# Side-chain swaps in an antibody Fv against L-rhamnose mutarotase

The target was L-rhamnose mutarotase from Shouchella clausii: MIRKATVMKVYKDKYDDYKQRHDKLWPEMAEMLKAHGVHHYSIFLLEETGQLFAYLLVEDEDSFSEVAKTEICQKWWAYMAPLMETNDDLSPVSHDLKEVFYLA

The starting Fv, with VH and VL each numbered sequentially: VH: EVQLVQSGAEVKKPGSSVKVSCKASGGGFIVLLSSWVRQAPGQGLEWMGVIYLIFDYPDYAQKFQGRVTITADESTSTAYMELSSLRSEDTAVYYCARLVFPAGGPPVRYWGQGTLVTVSS VL: NFMLTQPHSVSESPGKTVTISCTRSSGSNSGSHFQWYQQRPGSAPTTVIYRNDERASGVPDRFSGSIDSSSNSASLTISGLKTEDEADYYCQSSDSGVKNRVFGGGTKLTVL

The predicted pose of the binder on its target:
């Protein structure tokens, strides 16, 4: 599986709401992620900056690239958009992180 | 395939309000948000605010906070922008710009034809 | 404040290639996408490029978008220029703040 890491940003007054919405992740969203080969999806918050560090495993890049094209993902992004930095299309502003160390 | 049709031009006096409508027509799409952008004569584009339709949450540029109200009626596929306490510097073309999710692609922003609002005494 | 800077005007001959730049004033590691809009005289803007480099439906493939993270910038490139390409072009990106959707000042393209 492929290791992926990104950093996103949540607004400082929205930390609790961000967590609560993910605690109640829509079942259809969870099913869609699993169907696209997503595993071990963790998001960590650095409270000092609002940075959200996401780590996940994906089975296949081509399948993962289709996540954004699903209606459920678009609705989830629109639902989350008031809490966090987004692009014009409501996708989270994200930076891919370069892997600099891995210990099996 | 998605068409956004706005209400017609208006002439307003200072201190009054204007409400501009923007109706989406066509099929096979979901509107994710509706935003409003204005353009004063000879000037560039200026973002005014947005309503996020999934959460029904408006958000306004600081410059317009307290004067602008953005709403939507999903039953008619229509968004509205109301600007109050009009001044001569509010003379502009007002555009709706809606983020639309068509089948088989990522969301794309479509623009209405614009509504000229002239504020003169 | 977050700003997008574009040249005020560019011109080029039919059949040639032009590039319009758009530079962010904030730090180089913003992941926010750039969009490009075309506005012909007397008309509403239309989307040309979204998500940095993707063409909107119906936009000819001679229009292309790119980014350069080392200079915190985006570019709109139009090859095989036609007189119908004469328009104002606006870049757009998002500020790190939730309320700031920002447009560049616009670039007037003249096709001589």
């Amino acid at each position: 599986m492929i290791r992926k890491a990104t950093v996103m940003k949540v607004y400082k007054d929205k930390y609790d709401d961000y967590k609560q919405r993910h605690d109640k992740l829509w079942p259809e969203m969870a099913e869609m992620l699993k169907a696209h080969g997503v595993h071990h999806y963790s998001i960590f918050l650095l409270e000092e900056t609002g940075q959200l560090f996401a780590y996940l495993l994906v089975e296949d890049e081509d399948s993962f690239s289709e996540v954004a094209k699903t209606e459920i993902c678009q609705k989830w992004w629109a639902y989350m958009a008031p809490l966090m930095e987004t692009n014009d299309d409501l996708s989270p502003v994200s930076h891919d992180l370069k892997e600099v160390f891995y210990l099996a | 395939e998605v068409q956004l049709v706005q209400s017609g031009a208006e002439v307003k006096k200072p201190g009054s309000s204007v409400k501009v409508s923007c109706k989406a027509s066509g099929g096979g799409f979901i509107v994710l948000l509706s935003s409003w952008v204005r353009q004063a004569p000879g000037q560039g584009l200026e973002w005014m605010g947005v309503i996020y339709l999934i959460f029904d949450y408006p958000d306004y540029a600081q410059k317009f906070q307290g004067r602008v109200t953005i709403t939507a009626d999903e039953s008619t596929s229509t968004a509205y922008m109301e600007l109050s306490s009009l001044r001569s510097e509010d003379t502009a073309v007002y555009y709706c710009a809606r983020l639309v999710f068509p089948a088989g692609g990522p969301p794309v922003r479509y623009w209405g034809q614009g509504t000229l609002v002239t504020v003169s005494s | 404040n977050f700003m997008l800077t574009q040249p005020h005007s560019v011109s080029e001959s039919p059949g040639k290639t032009v590039t319009i730049s758009c530079t962010r004033s904030s730090g180089s590691n913003s992941g926010s996408h750039f969009q490009w809009y075309q506005q012909r005289p007397g008309s509403a803007p239309t989307t040309v490029i979204y998500r940095n480099d993707e063409r909107a439906s119906g936009v000819p493939d001679r229009f292309s978008g790119s980014i350069d993270s080392s200079s915190n910038s985006a570019s709109l490139t139009i090859s095989g220029l036609k007189t119908e390409d004469e328009a104002d072009y606006y870049c757009q990106s998002s500020d790190s703040g939730v309320k700031n959707r920002v447009f560049g000042g616009g670039t007037k393209l003249t096709v001589l």

All structures and changes in binding described here were predicted by computation, not measured.

## Design 1: VH tyrosine 57 to methionine

VH Tyr57, in CDR-H2, rested against the target's Pro82. Swapping it for methionine left predicted binding about level, so the starting Fv remained the parent sequence. The methionine could not be placed reliably, which left the result unexplained.

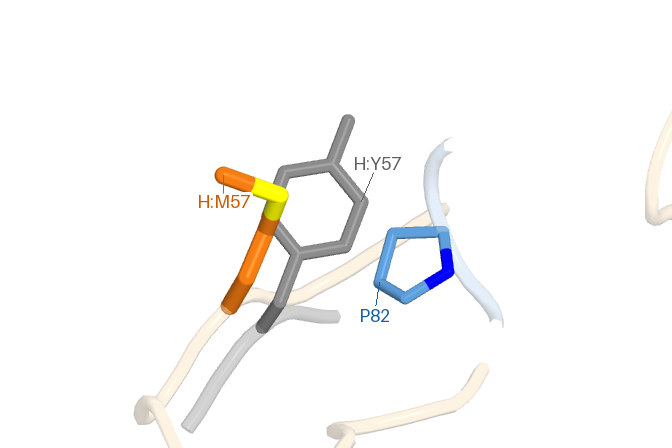
VH tyrosine 57 to methionine near target Pro82, with the old side chain gray, the new one orange and the target blue. In every panel, a dashed line is a polar contact in that particular model; only those that persist from model to model count as bonds in the text.

## Design 2: VH leucine 33 to glutamine and phenylalanine 101 to glutamate, VL asparagine 29 to threonine

VH Leu33 in CDR-H1 touched the target's Leu90, and VH Phe101 in CDR-H3 lay across its Thr70, Glu71 and Gln74. VL Asn29 in CDR-L1 had no lasting contact.

The prediction barely moved, and the swaps were dropped. VH Gln33 still met target Leu90, VH Glu101 kept only target Gln74, and VL Thr29 stayed unengaged. The aromatic ring's broader contact may have been worth little.

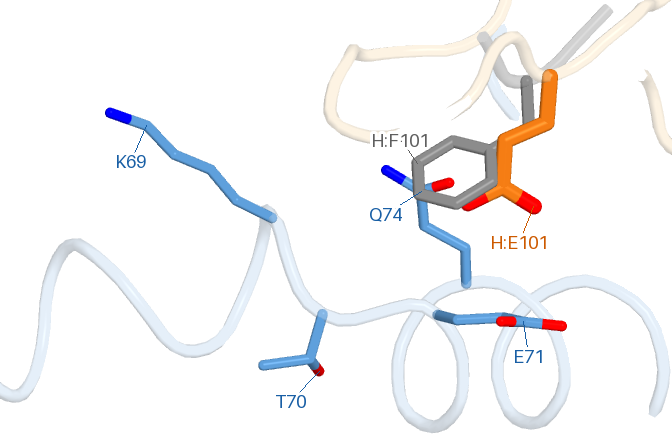
VH phenylalanine 101 to glutamate, with target Lys69, Thr70, Glu71 and Gln74.

## Design 3: VH phenylalanine 101 to serine, VL arginine 51 to lysine and serine 94 to leucine

VH Phe101 covered the target around Gln74. VL Arg51 in CDR-L2 formed a salt bridge with target Asp89, and VL Ser94 in CDR-L3 hydrogen-bonded to the backbone of target Thr86.

Together the swaps brought a large predicted gain, and this became the parent sequence. VH Ser101 hydrogen-bonded to target Gln74, as did the backbone of VH Gly105. VL Lys51 kept the salt bridge and touched target Asn87, while VL Leu94 met target Glu85. Replacing a bulky ring with a small hydroxyl may have let CDR-H3 settle against the helix, though no swap was isolated.

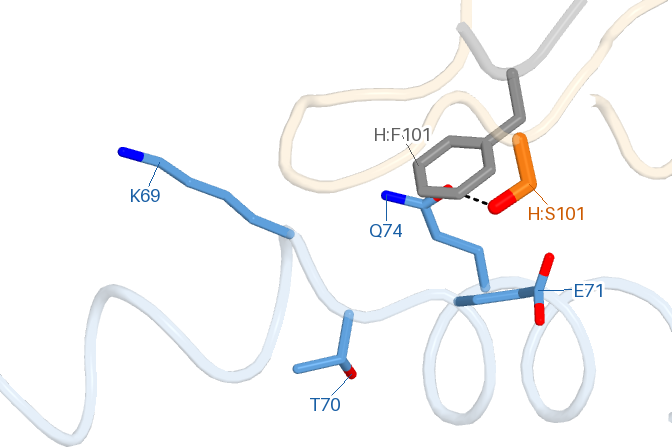
VH phenylalanine 101 to serine, with target Lys69, Thr70, Glu71 and Gln74.

## Design 4: VH isoleucine 30 to threonine, VL histidine 33 to phenylalanine and lysine 51 to arginine

VH Ile30 in CDR-H1 leaned on the target's Glu71 and Lys75. VL His33 in CDR-L1 hydrogen-bonded to target Asn87 and touched Val93, and VL Lys51 paired with target Asp89.

This design roughly tied with the parent sequence in the prediction and was set aside. VH Thr30 hydrogen-bonded to target Glu71, VL Phe33 met target Asn87 without a hydrogen bond, and VL Arg51 added one to target Ser91. Losses elsewhere, including the salt bridge from VH Arg109 to target Asp88, may have offset the additions.

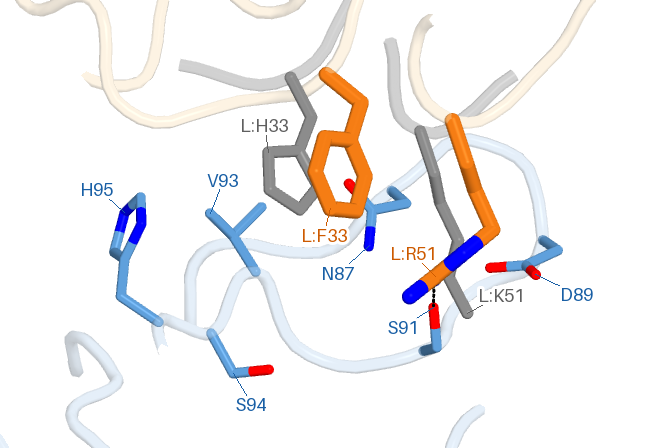
VL lysine 51 to arginine and histidine 33 to phenylalanine, near target Asn87, Asp89, Ser91 and Val93.

## Design 5: VH serine 101 to asparagine

VH Ser101 sat against target Gln74 and hydrogen-bonded to it. Asparagine was predicted to diminish binding sharply, so serine stayed. No dependable structure emerged to show why. Serine's short reach may have suited this parent sequence particularly well, since another hydrogen-bonding side chain could not stand in for it.

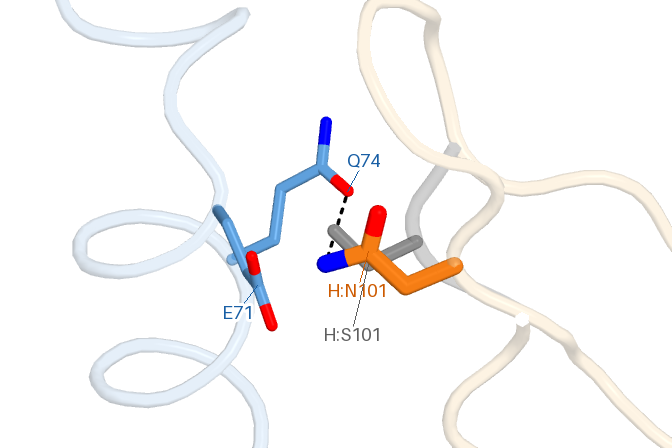
VH serine 101 to asparagine, beside target Glu71 and Gln74.

## Design 6: VL glycine 97 to lysine

VL Gly97, in CDR-L3, made no consistent contact with the target. Lysine came out slightly ahead in the prediction and entered the parent sequence.

It only grazed the target's Tyr11 and Glu85. A loose attraction to that glutamate might have helped, as might shifts elsewhere, including a new backbone hydrogen bond between VH Gly105 and target Lys69.

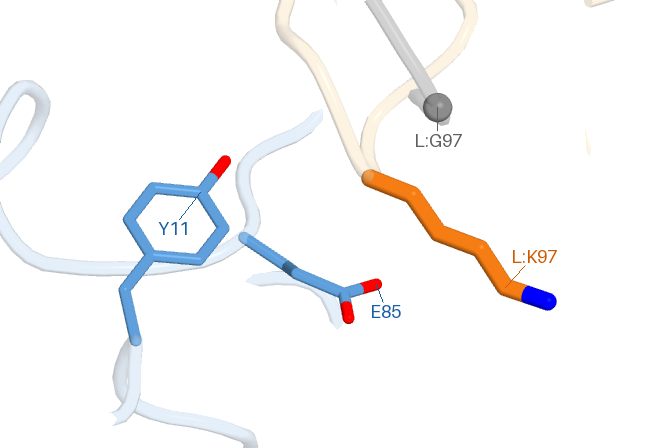
VL glycine 97 to lysine near target Tyr11 and Glu85, with the old binder overlaid on the new pose.

## Design 7: VH glycine 105 to tyrosine, VL lysine 99 to asparagine and arginine 101 to lysine

The backbone of VH Gly105, in CDR-H3, hydrogen-bonded to target Lys69 and Gln74. In CDR-L3, VL Lys99 lay against the target's Tyr11 and bonded to its Thr86 and the backbone of Ala81 and Met84. VL Arg101 formed a salt bridge with target Asp88.

The result was a predicted loss, and nothing was kept. VL Lys101 preserved the bridge, but VH Tyr105 lost the bond to target Lys69, and VL Asn99 merely brushed target Tyr11. Asparagine was probably too short for lysine's network, although losing the glycine could also have mattered.

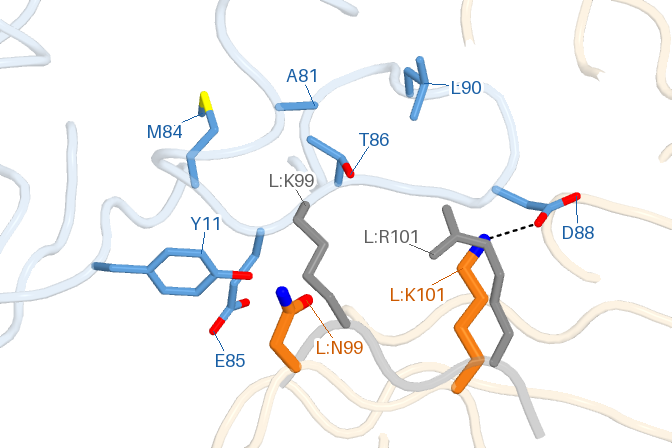
VL lysine 99 to asparagine and arginine 101 to lysine, among target Tyr11, Ala81, Met84, Thr86 and Asp88.

## Design 8: VL leucine 94 to lysine and serine 96 to arginine

In CDR-L3, VL Leu94 nestled against target Asn87 and Asp88. VL Ser96 hydrogen-bonded to target Glu85 and, through its backbone, to target Tyr11.

The pair came out behind in the prediction and was discarded. VL Lys94 bonded to target Thr86, while VL Arg96 lay along target Glu85 without the hydrogen bond. VL Lys99 also lost its bonds to target Ala81 and Met84. More long, positive side chains may have unsettled an already basic loop.

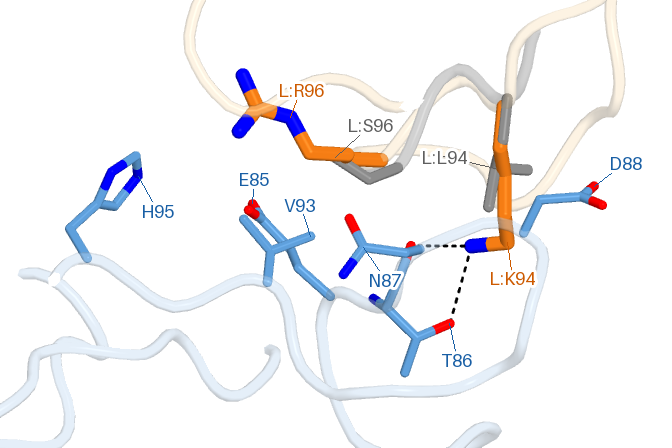
VL serine 96 to arginine and leucine 94 to lysine, along target Glu85, Thr86, Asn87, Asp88 and Val93.

## Design 9: VH leucine 32 to tyrosine and glycine 105 to glutamate

VH Leu32 in CDR-H1 touched the target helix at Gln74, Lys75 and Ala78, while VH Gly105 made its backbone bonds to target Lys69 and Gln74.

A large predicted loss followed, leaving the parent sequence in place. VH Tyr32 kept leucine's contacts and hydrogen-bonded to target Gln74, but VH Glu105 gave up the backbone bonds. Either a displaced CDR-H3 or extra bulk against the helix could have been responsible.

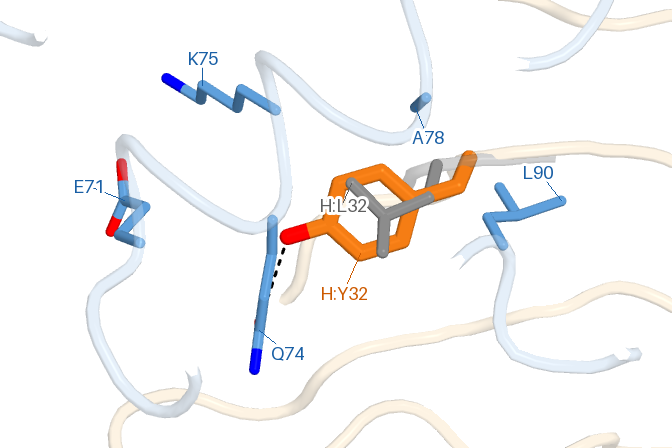
VH leucine 32 to tyrosine, with target Glu71, Gln74, Lys75 and Ala78.

## Design 10: VH glycine 105 to glutamine

Here VH Gly105, bonded to target Lys69 and Gln74, was changed alone. The swap was predicted to diminish binding and was not adopted.

VH Gln105 retained the bond to target Gln74 but not to Lys69. Together with the tyrosine and glutamate designs, this suggested that the loop relied on glycine's small size or backbone freedom.

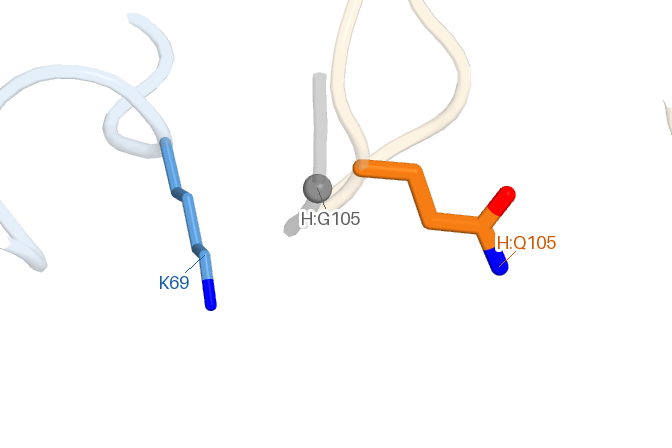
VH glycine 105 to glutamine, near target Lys69.

## Design 11: VH leucine 33 to alanine and tyrosine 57 to arginine, VL glycine 31 to aspartate

VH Leu33 and Tyr57 rested on target Leu90 and Pro82, respectively. VL Gly31 in CDR-L1 skimmed target Asn87.

In the prediction this design fell behind, so the parent sequence stood. VH Ala33 scarcely reached target Leu90, VH Arg57 sat close to target Arg21, and VL Asp31 grazed target Val93. Reduced hydrophobic contact and repulsion between the arginines were both plausible causes.

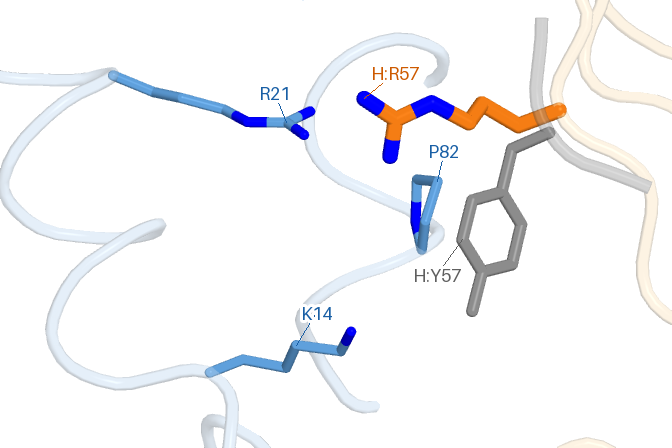
VH tyrosine 57 to arginine, with target Lys14, Arg21 and Pro82.

## Design 12: VL lysine 97 to arginine

VL Lys97 lightly touched the target's Tyr11 and Glu85. Arginine made essentially no difference to predicted binding, and lysine was retained. The new side chain made the same glancing contacts, suggesting that either positive residue suited this peripheral spot.

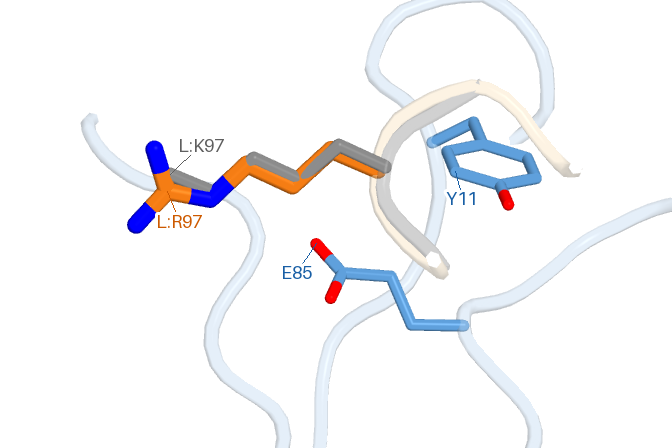
VL lysine 97 to arginine, beside target Tyr11 and Glu85.

## Design 13: VH phenylalanine 55 to alanine and arginine 109 to histidine

VH Phe55 in CDR-H2 pressed against target Arg21 and Tyr79, and VH Arg109 in CDR-H3 formed a salt bridge with target Asp88.

The combination was predicted to boost binding greatly and became the parent sequence. VH Ala55 tucked against target Tyr79 and Pro82, and VH His109 hydrogen-bonded to target Asp88, which still had VL Arg101 as a charged partner. Smaller side chains may have eased crowding, but neither swap could be credited alone. The bond from VH Gly105 to target Lys69 disappeared, so it was apparently dispensable.

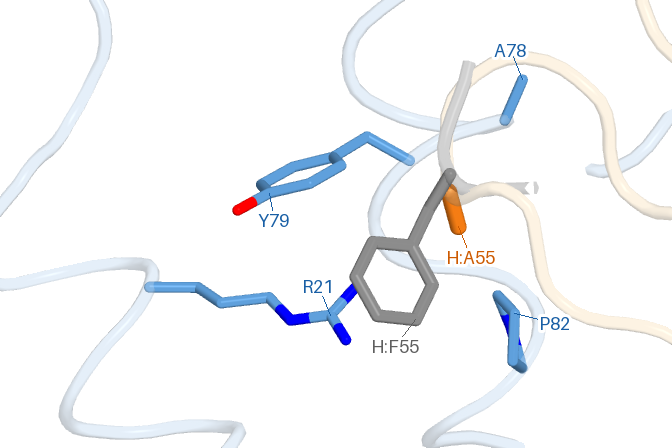
VH phenylalanine 55 to alanine, among target Arg21, Ala78, Tyr79 and Pro82.

## Design 14: VL lysine 97 to serine and lysine 99 to arginine

VL Lys97 brushed target Tyr11 and Glu85. VL Lys99 lay against the target's Tyr11 and Thr86 and hydrogen-bonded to its backbone at Ala81 and Met84.

These swaps gave a predicted loss and were dropped. VL Ser97 had no stable contact. VL Arg99 traded the backbone bonds for a salt bridge with target Asp13, close to the positive target Lys14. That trade was probably unfavorable, though the charge lost at VL position 97 may have contributed.

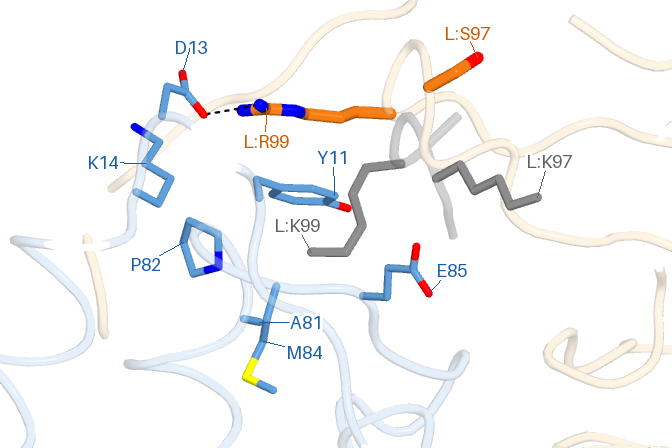
VL lysine 99 to arginine and lysine 97 to serine, near target Tyr11, Asp13, Lys14, Ala81, Met84 and Glu85.

## The final sequence and what the target wanted

Design 13 was the best overall, far ahead of the start in the prediction and with a confidently modelled interface. In VH it carried phenylalanine 55 to alanine, phenylalanine 101 to serine and arginine 109 to histidine. In VL it carried arginine 51 to lysine, serine 94 to leucine and glycine 97 to lysine.

Its sequence was: VH: EVQLVQSGAEVKKPGSSVKVSCKASGGGFIVLLSSWVRQAPGQGLEWMGVIYLIADYPDYAQKFQGRVTITADESTSTAYMELSSLRSEDTAVYYCARLVSPAGGPPVHYWGQGTLVTVSS VL: NFMLTQPHSVSESPGKTVTISCTRSSGSNSGSHFQWYQQRPGSAPTTVIYKNDERASGVPDRFSGSIDSSSNSASLTISGLKTEDEADYYCQSLDSKVKNRVFGGGTKLTVL

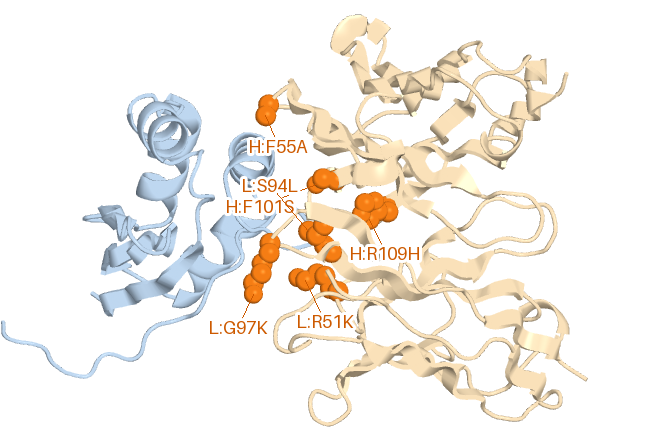
The final complex, with the target pale blue, the binder pale orange and side chains that differ from the start as orange spheres.

Along the target's helical surface from Glu71 to Pro82, the predictions favored nonpolar contact from VH Ile30, Leu32, Tyr52, Ile54 and Tyr57, with VH Leu33 and Leu99 covering target Leu90 nearby. They also favored small residues here: serine at VH 101 to bond with target Gln74, glycine at VH 105 and, less certainly, alanine at VH 55.

On the target's loop from Met84 to Asp89, they favored well-placed polar groups. VH His109 and VL Gln35, Gln92 and Arg101 surrounded target Asp88, with VL Leu94 alongside. VL Ser96 bonded to target Glu85, and VL Lys99 reached the target backbone at Ala81 and Met84.

The clearest things to avoid, each a predicted loss on its own, were asparagine at VH 101 and glutamine in place of VH Gly105. Combined swaps also argued against other large residues at VH 105, replacing VL Lys99, adding long positive side chains at VL 94 and 96, and putting a positive charge beside the target's Arg21.